Binder design against a Streptomyces Double-GTPase 2 domain-containing protein

Target sequence: MDQVLPDERPRQRVRCPSCLQDLQFDERQLFLPDPRTNDLAPWDPGSEPNSMRRQDQLNRAFLKCPNDKAQPHFLPVPYLMFGRPLTIAFVGQSGTGKTHLLAAMMAEIGRGGLDSLGIRSRSVNTSQHHAFLARAVNQLEAGRVLPATRPTDFVEFTDALLITVNGETRPVAFFDIAGESLHLPGTVTEFLLGVDALIFVVDALRALRLRQLTLAREVAGVPPQSAGTADPTFTAVLDRLPREDGLCNVPTAIVLNKCDVLRFEPPIDHWLREESRPKAAPEPSEVFRESQDVYAFLTHHQATPWLRPFMECRRCTLHFVSATGMSPAVLPSANGSSGSAASATAFAGGIRPRRVLGPLLSVFQMWGLLHAHVPAPRLREV

Starting binder: MYLKYLNKKGEYSGYSEEEWIEVMVEMRVRNLETGLFGEPKEITEEEREAIKEELRKELFEDD

Folding the sequences together gives this model.
């Protein structure tokens, strides 16, 4: 039994990604997929005498969450085996492109987008990861618009990866927070008290009152945003974060998404110029310049309520991003004048994500998982 | 830098030059103090003023 479960990691309390409640590891609640039916069947690690085969089975096993009520739910064992999972929550209303951003980010990671940085990634569980690929990543890469977040869940677990840097492996779990309700369940409040990073997603179509965006708003079905307000999901989250000296210490990023709708507008024309994979950890001056430009752009266009996470979080970077690189278009069927935004629209010619890893890399730097070599800044000299 | 672009166009919005400098100084100082890009370090008032003057030249002064 001791060989099956190394001792130090299972003793930590972990929050279940499905129900958001604390759980304790219980070896009597382990399950393996039946190879014929793919149903989960109870499994005793002591029934396998070969330690290498037993470890391989553990890597495919699931723990039944002890907090299960009417609906049983299960966690992949590797989620618990590599230390406390690090949690990243994406925050924003339905339709801001959070699901598209998560899917595009995961696709880029899957294509080796982190390799040149010395960061290896693999799925926590192959079957669950393939299910996410099928429902989101593969659909998006085929040019299909993904469905909106489910209205009944305030926090939804999306996927988890095992991230290895310098020989150290940690689980990183991604969550999607959507909802306008001022009343959050206690489990969501407790989740927020322990979250390891927040990525606030700003929808350019909602935040910016530029006349050039009128058609894109109509196609997307985005109502005009009320003056002086921001995403109510931002408020719900920010009001519940722990504070020290008036500021939250959780690593934070603000993401101005859908920047492709403004791809010729300075400074976005500069930041979205290249479709390139990072070759090294972002240089401090470049992250700072991007953050300055996002801040100034939002302020200039009277969108300062969307900057609230920067005002209230001690560590906050700001990023220009396009999850898809284009707006959905109504595809011509017989005569090119048909369909609603949901069923008849697609990303013509396939998606072209821009800068989708930037926020994640900033979070990794704030966590200390990714270290830029910090050369002395080169100041212009006369 | 977007602010320099706006200043050259005369489309400079809402904040005074000094208000913009204070926001941008705070952003850079917080990044240095938290150790986002290396070792955390406390920024002295002298260092803050030096950063402020660098930003003023970078954002608002002509070459």
């Amino acid at each position: 039994m001791d060989q099956v479960l190394p001792d130090e990691r299972p003793r930590q309390r972990v929050r279940c990604p499905s129900c958001l409640q604390d759980l304790q590891f219980d070896e009597r609640q382990l399950f393996l997929p039946d190879p014929r039916t793919n149903d989960l069947a109870p499994w005793d690690p002591g029934s396998e005498p070969n330690s290498m085969r037993r470890q391989d089975q553990l890597n495919r096993a699931f723990l039944k969450c002890p907090n299960d009520k009417a609906q049983p739910h299960f966690l992949p064992v590797p989620y618990l085996m590599f230390g406390r999972p690090l949690t990243i929550a994406f925050v924003g209303q339905s339709g801001t492109g959070k699901t598209h951003l998560l899917a595009a980010m995961m696709a880029e990671i899957g294509r080796g987008g982190l390799d040149s940085l010395g960061i290896r990634s693999r799925s926590v569980n192959t079957s669950q990861h393939h299910a996410f690929l099928a429902r989101a990543v593969n659909q998006l890469e085929a040019g299909r618009v993904l469905p909106a977040t489910r209205p009944t869940d305030f926090v939804e677990f999306t996927d988890a990866l095992l991230i290895t840097v310098n020989g150290e492996t940690r689980p990183v779990a991604f969550f999607d927070i959507a909802g306008e309700s001022l009343h959050l369940p206690g489990t969501v409040t407790e989740f927020l008290l322990g979250v390891d990073a927040l990525i606030f997603v700003v929808d350019a179509l909602r935040a910016l009152r530029l006349r050039q965006l009128t058609l894109a708003r109509e196609v997307a079905g985005v109502p005009p945003q009320s003056a002086g307000t921001a995403d109510p999901t931002f408020t719900a989250v920010l009001d519940r974060l722990p504070r020290e000296d008036g500021l939250c210490n959780v690593p934070t990023a603000i993401v101005l998404n859908k920047c492709d709708v403004l791809r010729f507008e300075p400074p976005i024309d500069h930041w979205l110029r290249e479709e390139s994979r990072p070759k090294a950890a972002p240089e401090p001056s470049e992250v700072f310049r991007e953050s300055q430009d996002v801040y100034a752009f939002l302020t200039h266009h009277q969108a300062t309520p969307w900057l609230r996470p920067f005002m209230e979080c001690r560590r906050c970077t700001l990023h220009f991003v396009s999850a898809t690189g284009m707006s959905p278009a109504v595809l011509p069927s017989a005569n090119g004048s048909s369909g609603s935004a949901a069923s008849a629209t697609a990303f013509a010619g396939g998606i072209r994500p821009r800068r989708v890893l930037g926020p994640l890399l900033s979070v990794f730097q704030m966590w200390g998982l990714l270290h830029a070599h910090v050369p002395a800044p080169r100041l212009r000299e006369v | 830098m977007y602010l320099k672009y706006l200043n050259k166009k005369g489309e400079y919005s809402g904040y005074s030059e000094e208000e913009w400098i204070e926001v941008m100084v705070e952003m850079r100082v917080r990044n240095l103090e938290t150790g986002l890009f290396g070792e955390p370090k406390e920024i002295t008032e002298e260092e803050r003023e030096a950063i402020k003057e660098e930003l003023r030249k970078e954002l608002f002064e002509d070459d």

All structures and binding effects here were predicted from computer-generated interfaces, not measured.

1. The first candidate changed binder L to A at position 6 and L to K at position 59. L6 had rested against target H300, while L59 only grazed Q292. The predicted effect was strongly negative. The complex could not be placed reliably, so lost nonpolar contact was only a possible explanation.

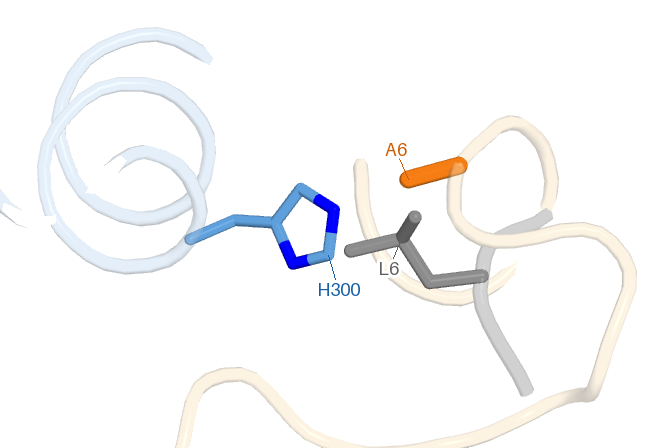
L to A at position 6 near target H300, overlaid on the earlier pose, with the old side chain gray, the new orange and the target blue. Dashes in these pictures mark polar contacts in a single prediction; only those that persist from model to model count as bonds in the text.

2. Again from the starting design, F went to T at loop position 37 and E to D at position 54. F37 had touched target P284 and V287; E54 had no stable partner. The prediction hardly moved. T37 kept only P284 and D54 stayed unengaged, suggesting that the ring was dispensable here.

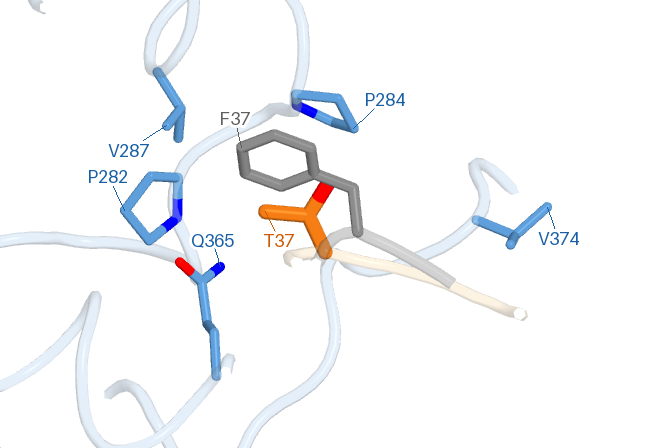
F to T at position 37, with target P284 and V287.

3. Two loop changes followed: L to R at position 36, which had touched target M366, and G to E at position 38, which had no lasting contact. This candidate came out behind in the prediction. R36 reached target R315 and T317 and hydrogen-bonded to the C316 backbone, while E38 found no partner. Placing like charges together or losing glycine's flexibility may have cost more than the bond gained.

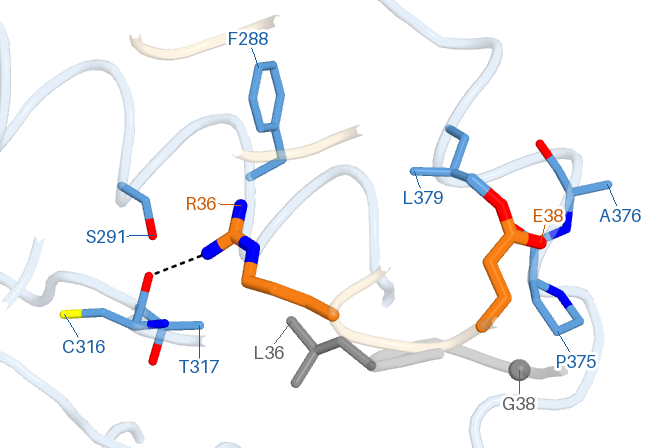
L to R at position 36 and G to E at position 38, with target C316 and T317.

4. This candidate changed L to I at position 3, against target A296, and M to F at position 27, amid target F288, S291, Q292, Y295 and F310. The modelled interface improved, making this the current lead. Both residues kept their partners in a shifted pose, and binder Y2 gained a hydrogen bond to target H301. A rigid ring plausibly suited the aromatic surroundings of position 27, though I3 may have contributed.

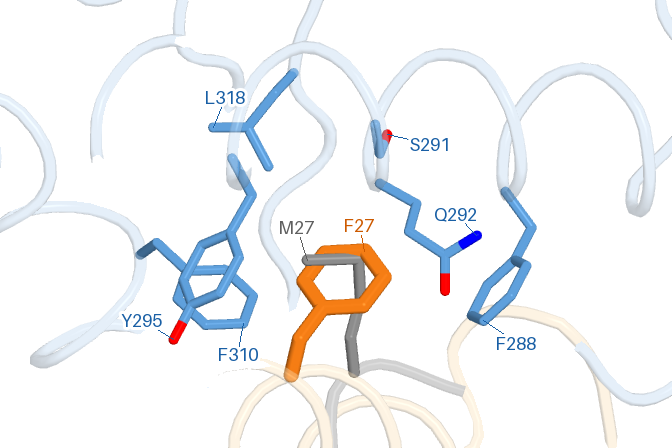
M to F at position 27, with target F288, Y295 and F310.

5. Next came Y to H at position 2 and F to L at position 37. Y2 had contacted target P266, P267, A296, F297 and H300, hydrogen-bonding to H301 and, through its backbone, D293. F37 had touched target P284, V287, F288, T317 and L379. The modelled interface deteriorated sharply. The pose moved, H2 merely brushed D293, and L37 retained P284 and F288. Since position 37 had tolerated threonine earlier, losing the tyrosine's broad contact was the likelier cause.

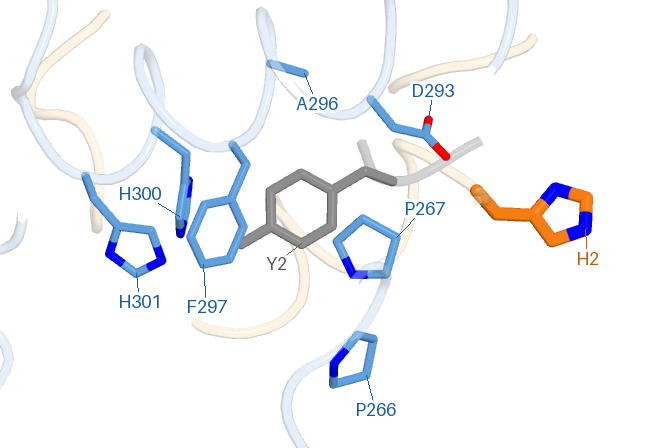
Y to H at position 2, with target P266, P267, F297 and H301.

6. In the current lead's second helix, F became Y at position 27 and R became K at position 28. F27 had occupied the site around target Y295, and R28 had hydrogen-bonded to Q292. The predicted effect was negative. In a shifted pose, Y27 bonded to target S291 and the C316 backbone but left Q292 and Y295, while K28 lay against F288 without the bond. Accommodating the hydroxyl may have displaced the ring, although the lysine could also have been responsible.

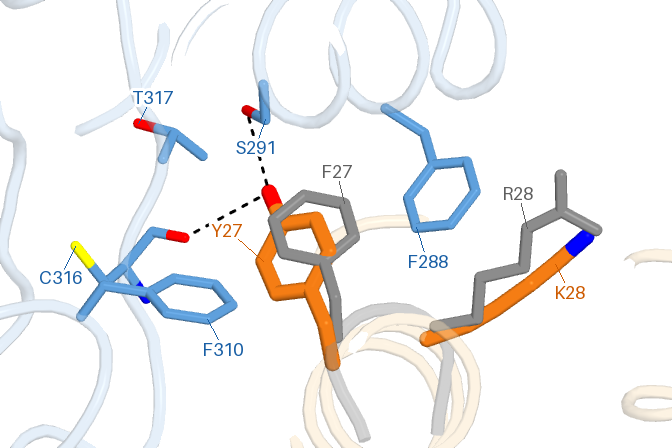
F to Y at position 27 and R to K at position 28, with target F288, S291 and C316, the old binder overlaid on the new pose.

7. The changes here were R to K at position 30 and N to V at position 31. R30 had touched target F310 and hydrogen-bonded to the F310 and M311 backbone; N31 had touched F288. The pair came out ahead in the prediction and became the current lead. K30 bonded to the F310 and C313 backbone, and V31 settled against F310. Lysine's amine probably suited the carbonyls there and valine added nonpolar contact, but their contributions were not separated.

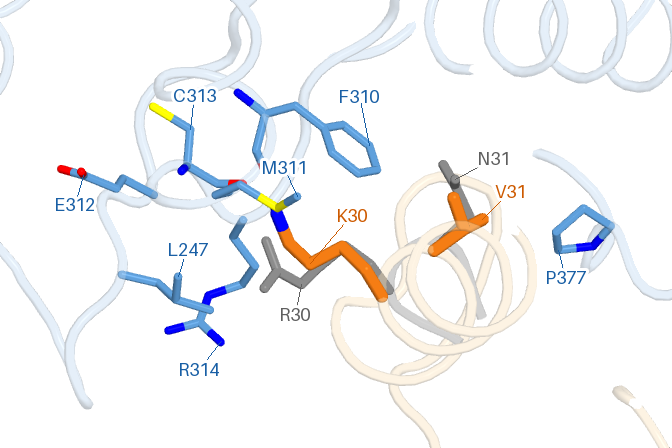
R to K at position 30 and N to V at position 31, with target F310, M311 and C313.

8. This candidate changed V to E at position 23 and G to Q at position 35. V23 had lain against target Y295 and T299, its backbone bonding to Y295; G35 had no persistent contact. It fell far behind in the prediction. E23 kept both neighbours and hydrogen-bonded to Y295, while Q35 remained unengaged. Partly burying a charge, or restricting the loop by removing glycine, could have explained the loss.

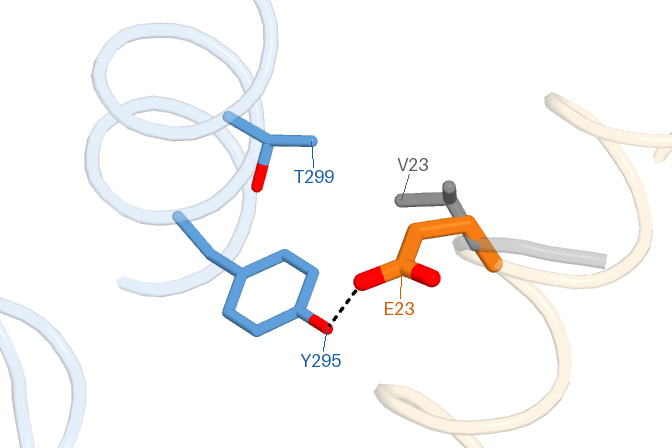
V to E at position 23, with target Y295 and T299.

9. F went to L at position 27, again with R to K at position 28. F27 had its same five target partners, and R28 had touched F288 and bonded to Q292. The predicted effect was large and negative. The pose shifted, L27 lost Y295 and K28 lost the bond. Leucine perhaps filled the site less well than a flat ring, but the lysine again clouded the comparison.

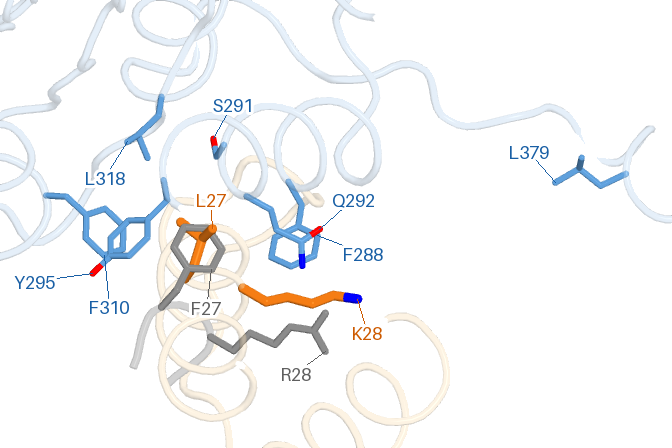
F to L at position 27 and R to K at position 28, with target F288, Q292 and Y295.

10. Then came R to Y at position 28, which had contacted target F288 and Q292, and V to N at position 31, which had touched F310. The modelled interface was essentially unchanged. Y28 preserved both contacts, including the Q292 hydrogen bond, and N31 returned to F288. Apparently neither arginine's charge nor the valine was essential.

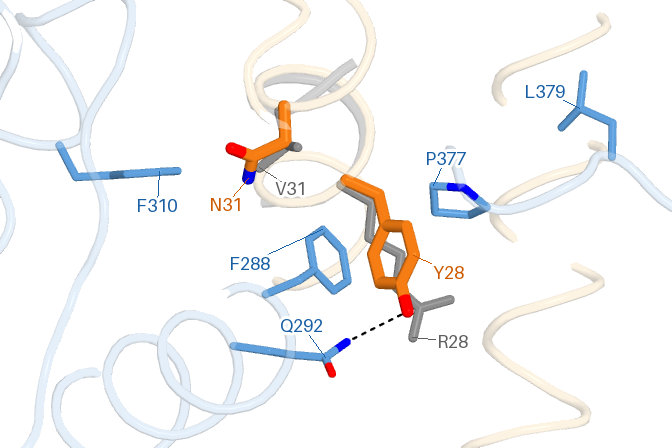
R to Y at position 28 and V to N at position 31, with target F288, Q292 and F310.

11. R to Y at position 28 was next paired with V to I at position 23. In the current lead, R28 met target F288 and Q292, and V23 met Y295 and T299. The candidate came out level in the prediction. I23 kept valine's contacts, as suited a similar nonpolar side chain. Y28 touched F288 and L379 without bonding to Q292, suggesting that this bond was replaceable.

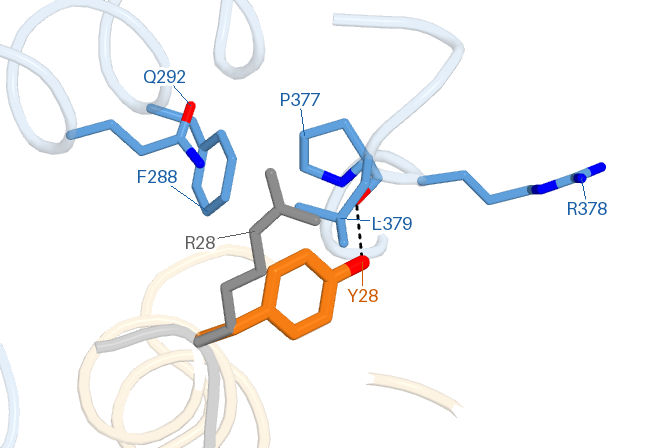
R to Y at position 28, with target F288, Q292 and L379.

12. This candidate changed W to S at position 20 and K to I at position 30. W20 had covered target A296, T299 and H300, while K30 had bonded to the F310 and C313 backbone. The modelled interface deteriorated greatly. S20 had no consistent contact, and I30 touched F310 and M311 but lost both bonds. Removing either the broad ring or the hydrogen-bonding amine could have done the damage.

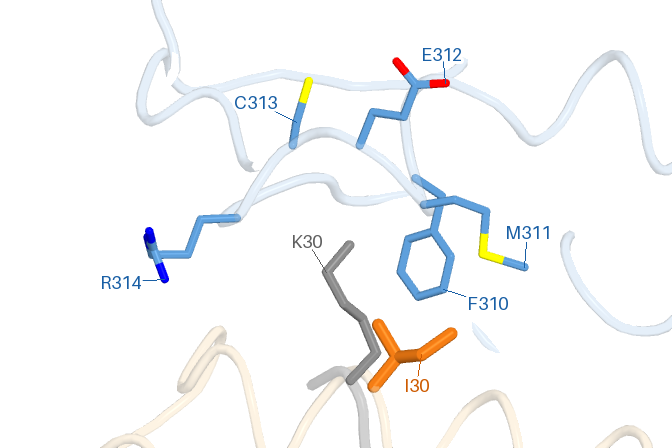
K to I at position 30, with target F310, M311 and C313.

13. Two phenylalanines were replaced: F to A at position 27, in the aromatic site, and F to Q at position 37, which had touched target V287, F288 and T317. The predicted effect was negative. In the altered pose, A27 retained only Y295, while Q37 hydrogen-bonded to target Q365 and the A372 backbone. Those bonds probably could not repay the lost packing.

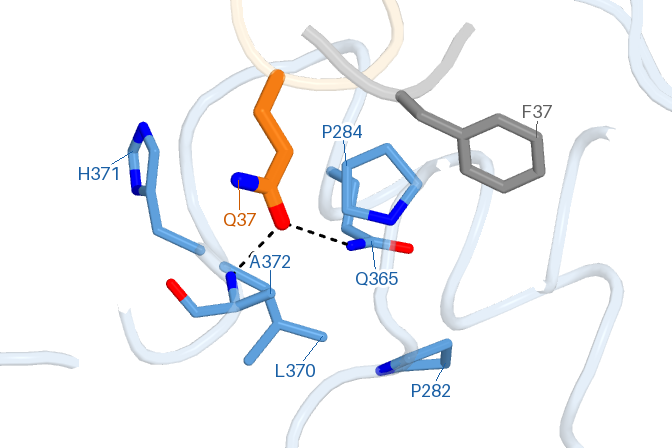
F to Q at position 37, with target Q365 and A372, the old binder overlaid on the new pose.

14. Here S became K at position 13, which had skimmed target H300, and L became V at position 36, which had touched R315, C316, T317 and M366. The predicted effect was neutral. K13 still hardly met H300, and V36 kept R315 and M366, suggesting some latitude at both loop positions.

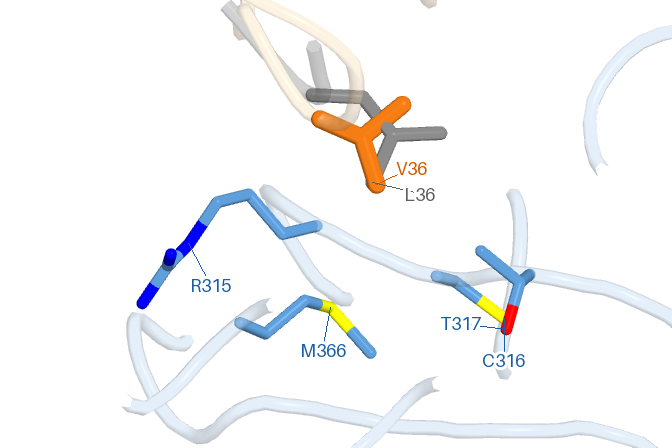
L to V at position 36, with target R315 and M366.

Candidate 7 was the best overall and came out far ahead of the start in the prediction. It carried L to I at position 3, M to F at position 27, R to K at position 30 and N to V at position 31.

Final binder: MYIKYLNKKGEYSGYSEEEWIEVMVEFRVKVLETGLFGEPKEITEEEREAIKEELRKELFEDD

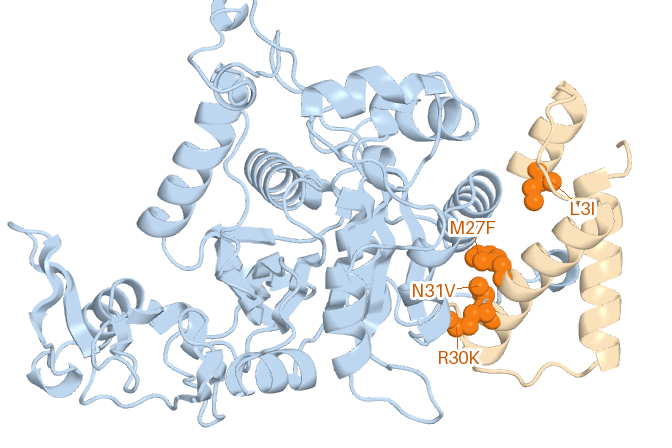
The final complex, with the target pale blue, the binder pale orange and the changed side chains as orange spheres.

Although every change was tested in a pair, the predictions favored three binder aromatics: Y2 by target P266, P267 and F297, W20 over A296, T299 and H300, and F27 among F288, Y295 and F310. They also favored a hydrogen-bond donor such as K30 facing the target's F310 and C313 backbone, with nonpolar support from L6 and from valine or isoleucine at position 23. Binder positions 13, 28, 31, 36 and 37 each tolerated some substitution. The predictions argued against shrinking the three aromatics, adding a hydroxyl at 27, or putting glutamate at 23 or arginine at 36. Lysine at 28 and replacements of G35 or G38 appeared only in candidates that fell behind. New hydrogen bonds alone did not ensure better predicted binding.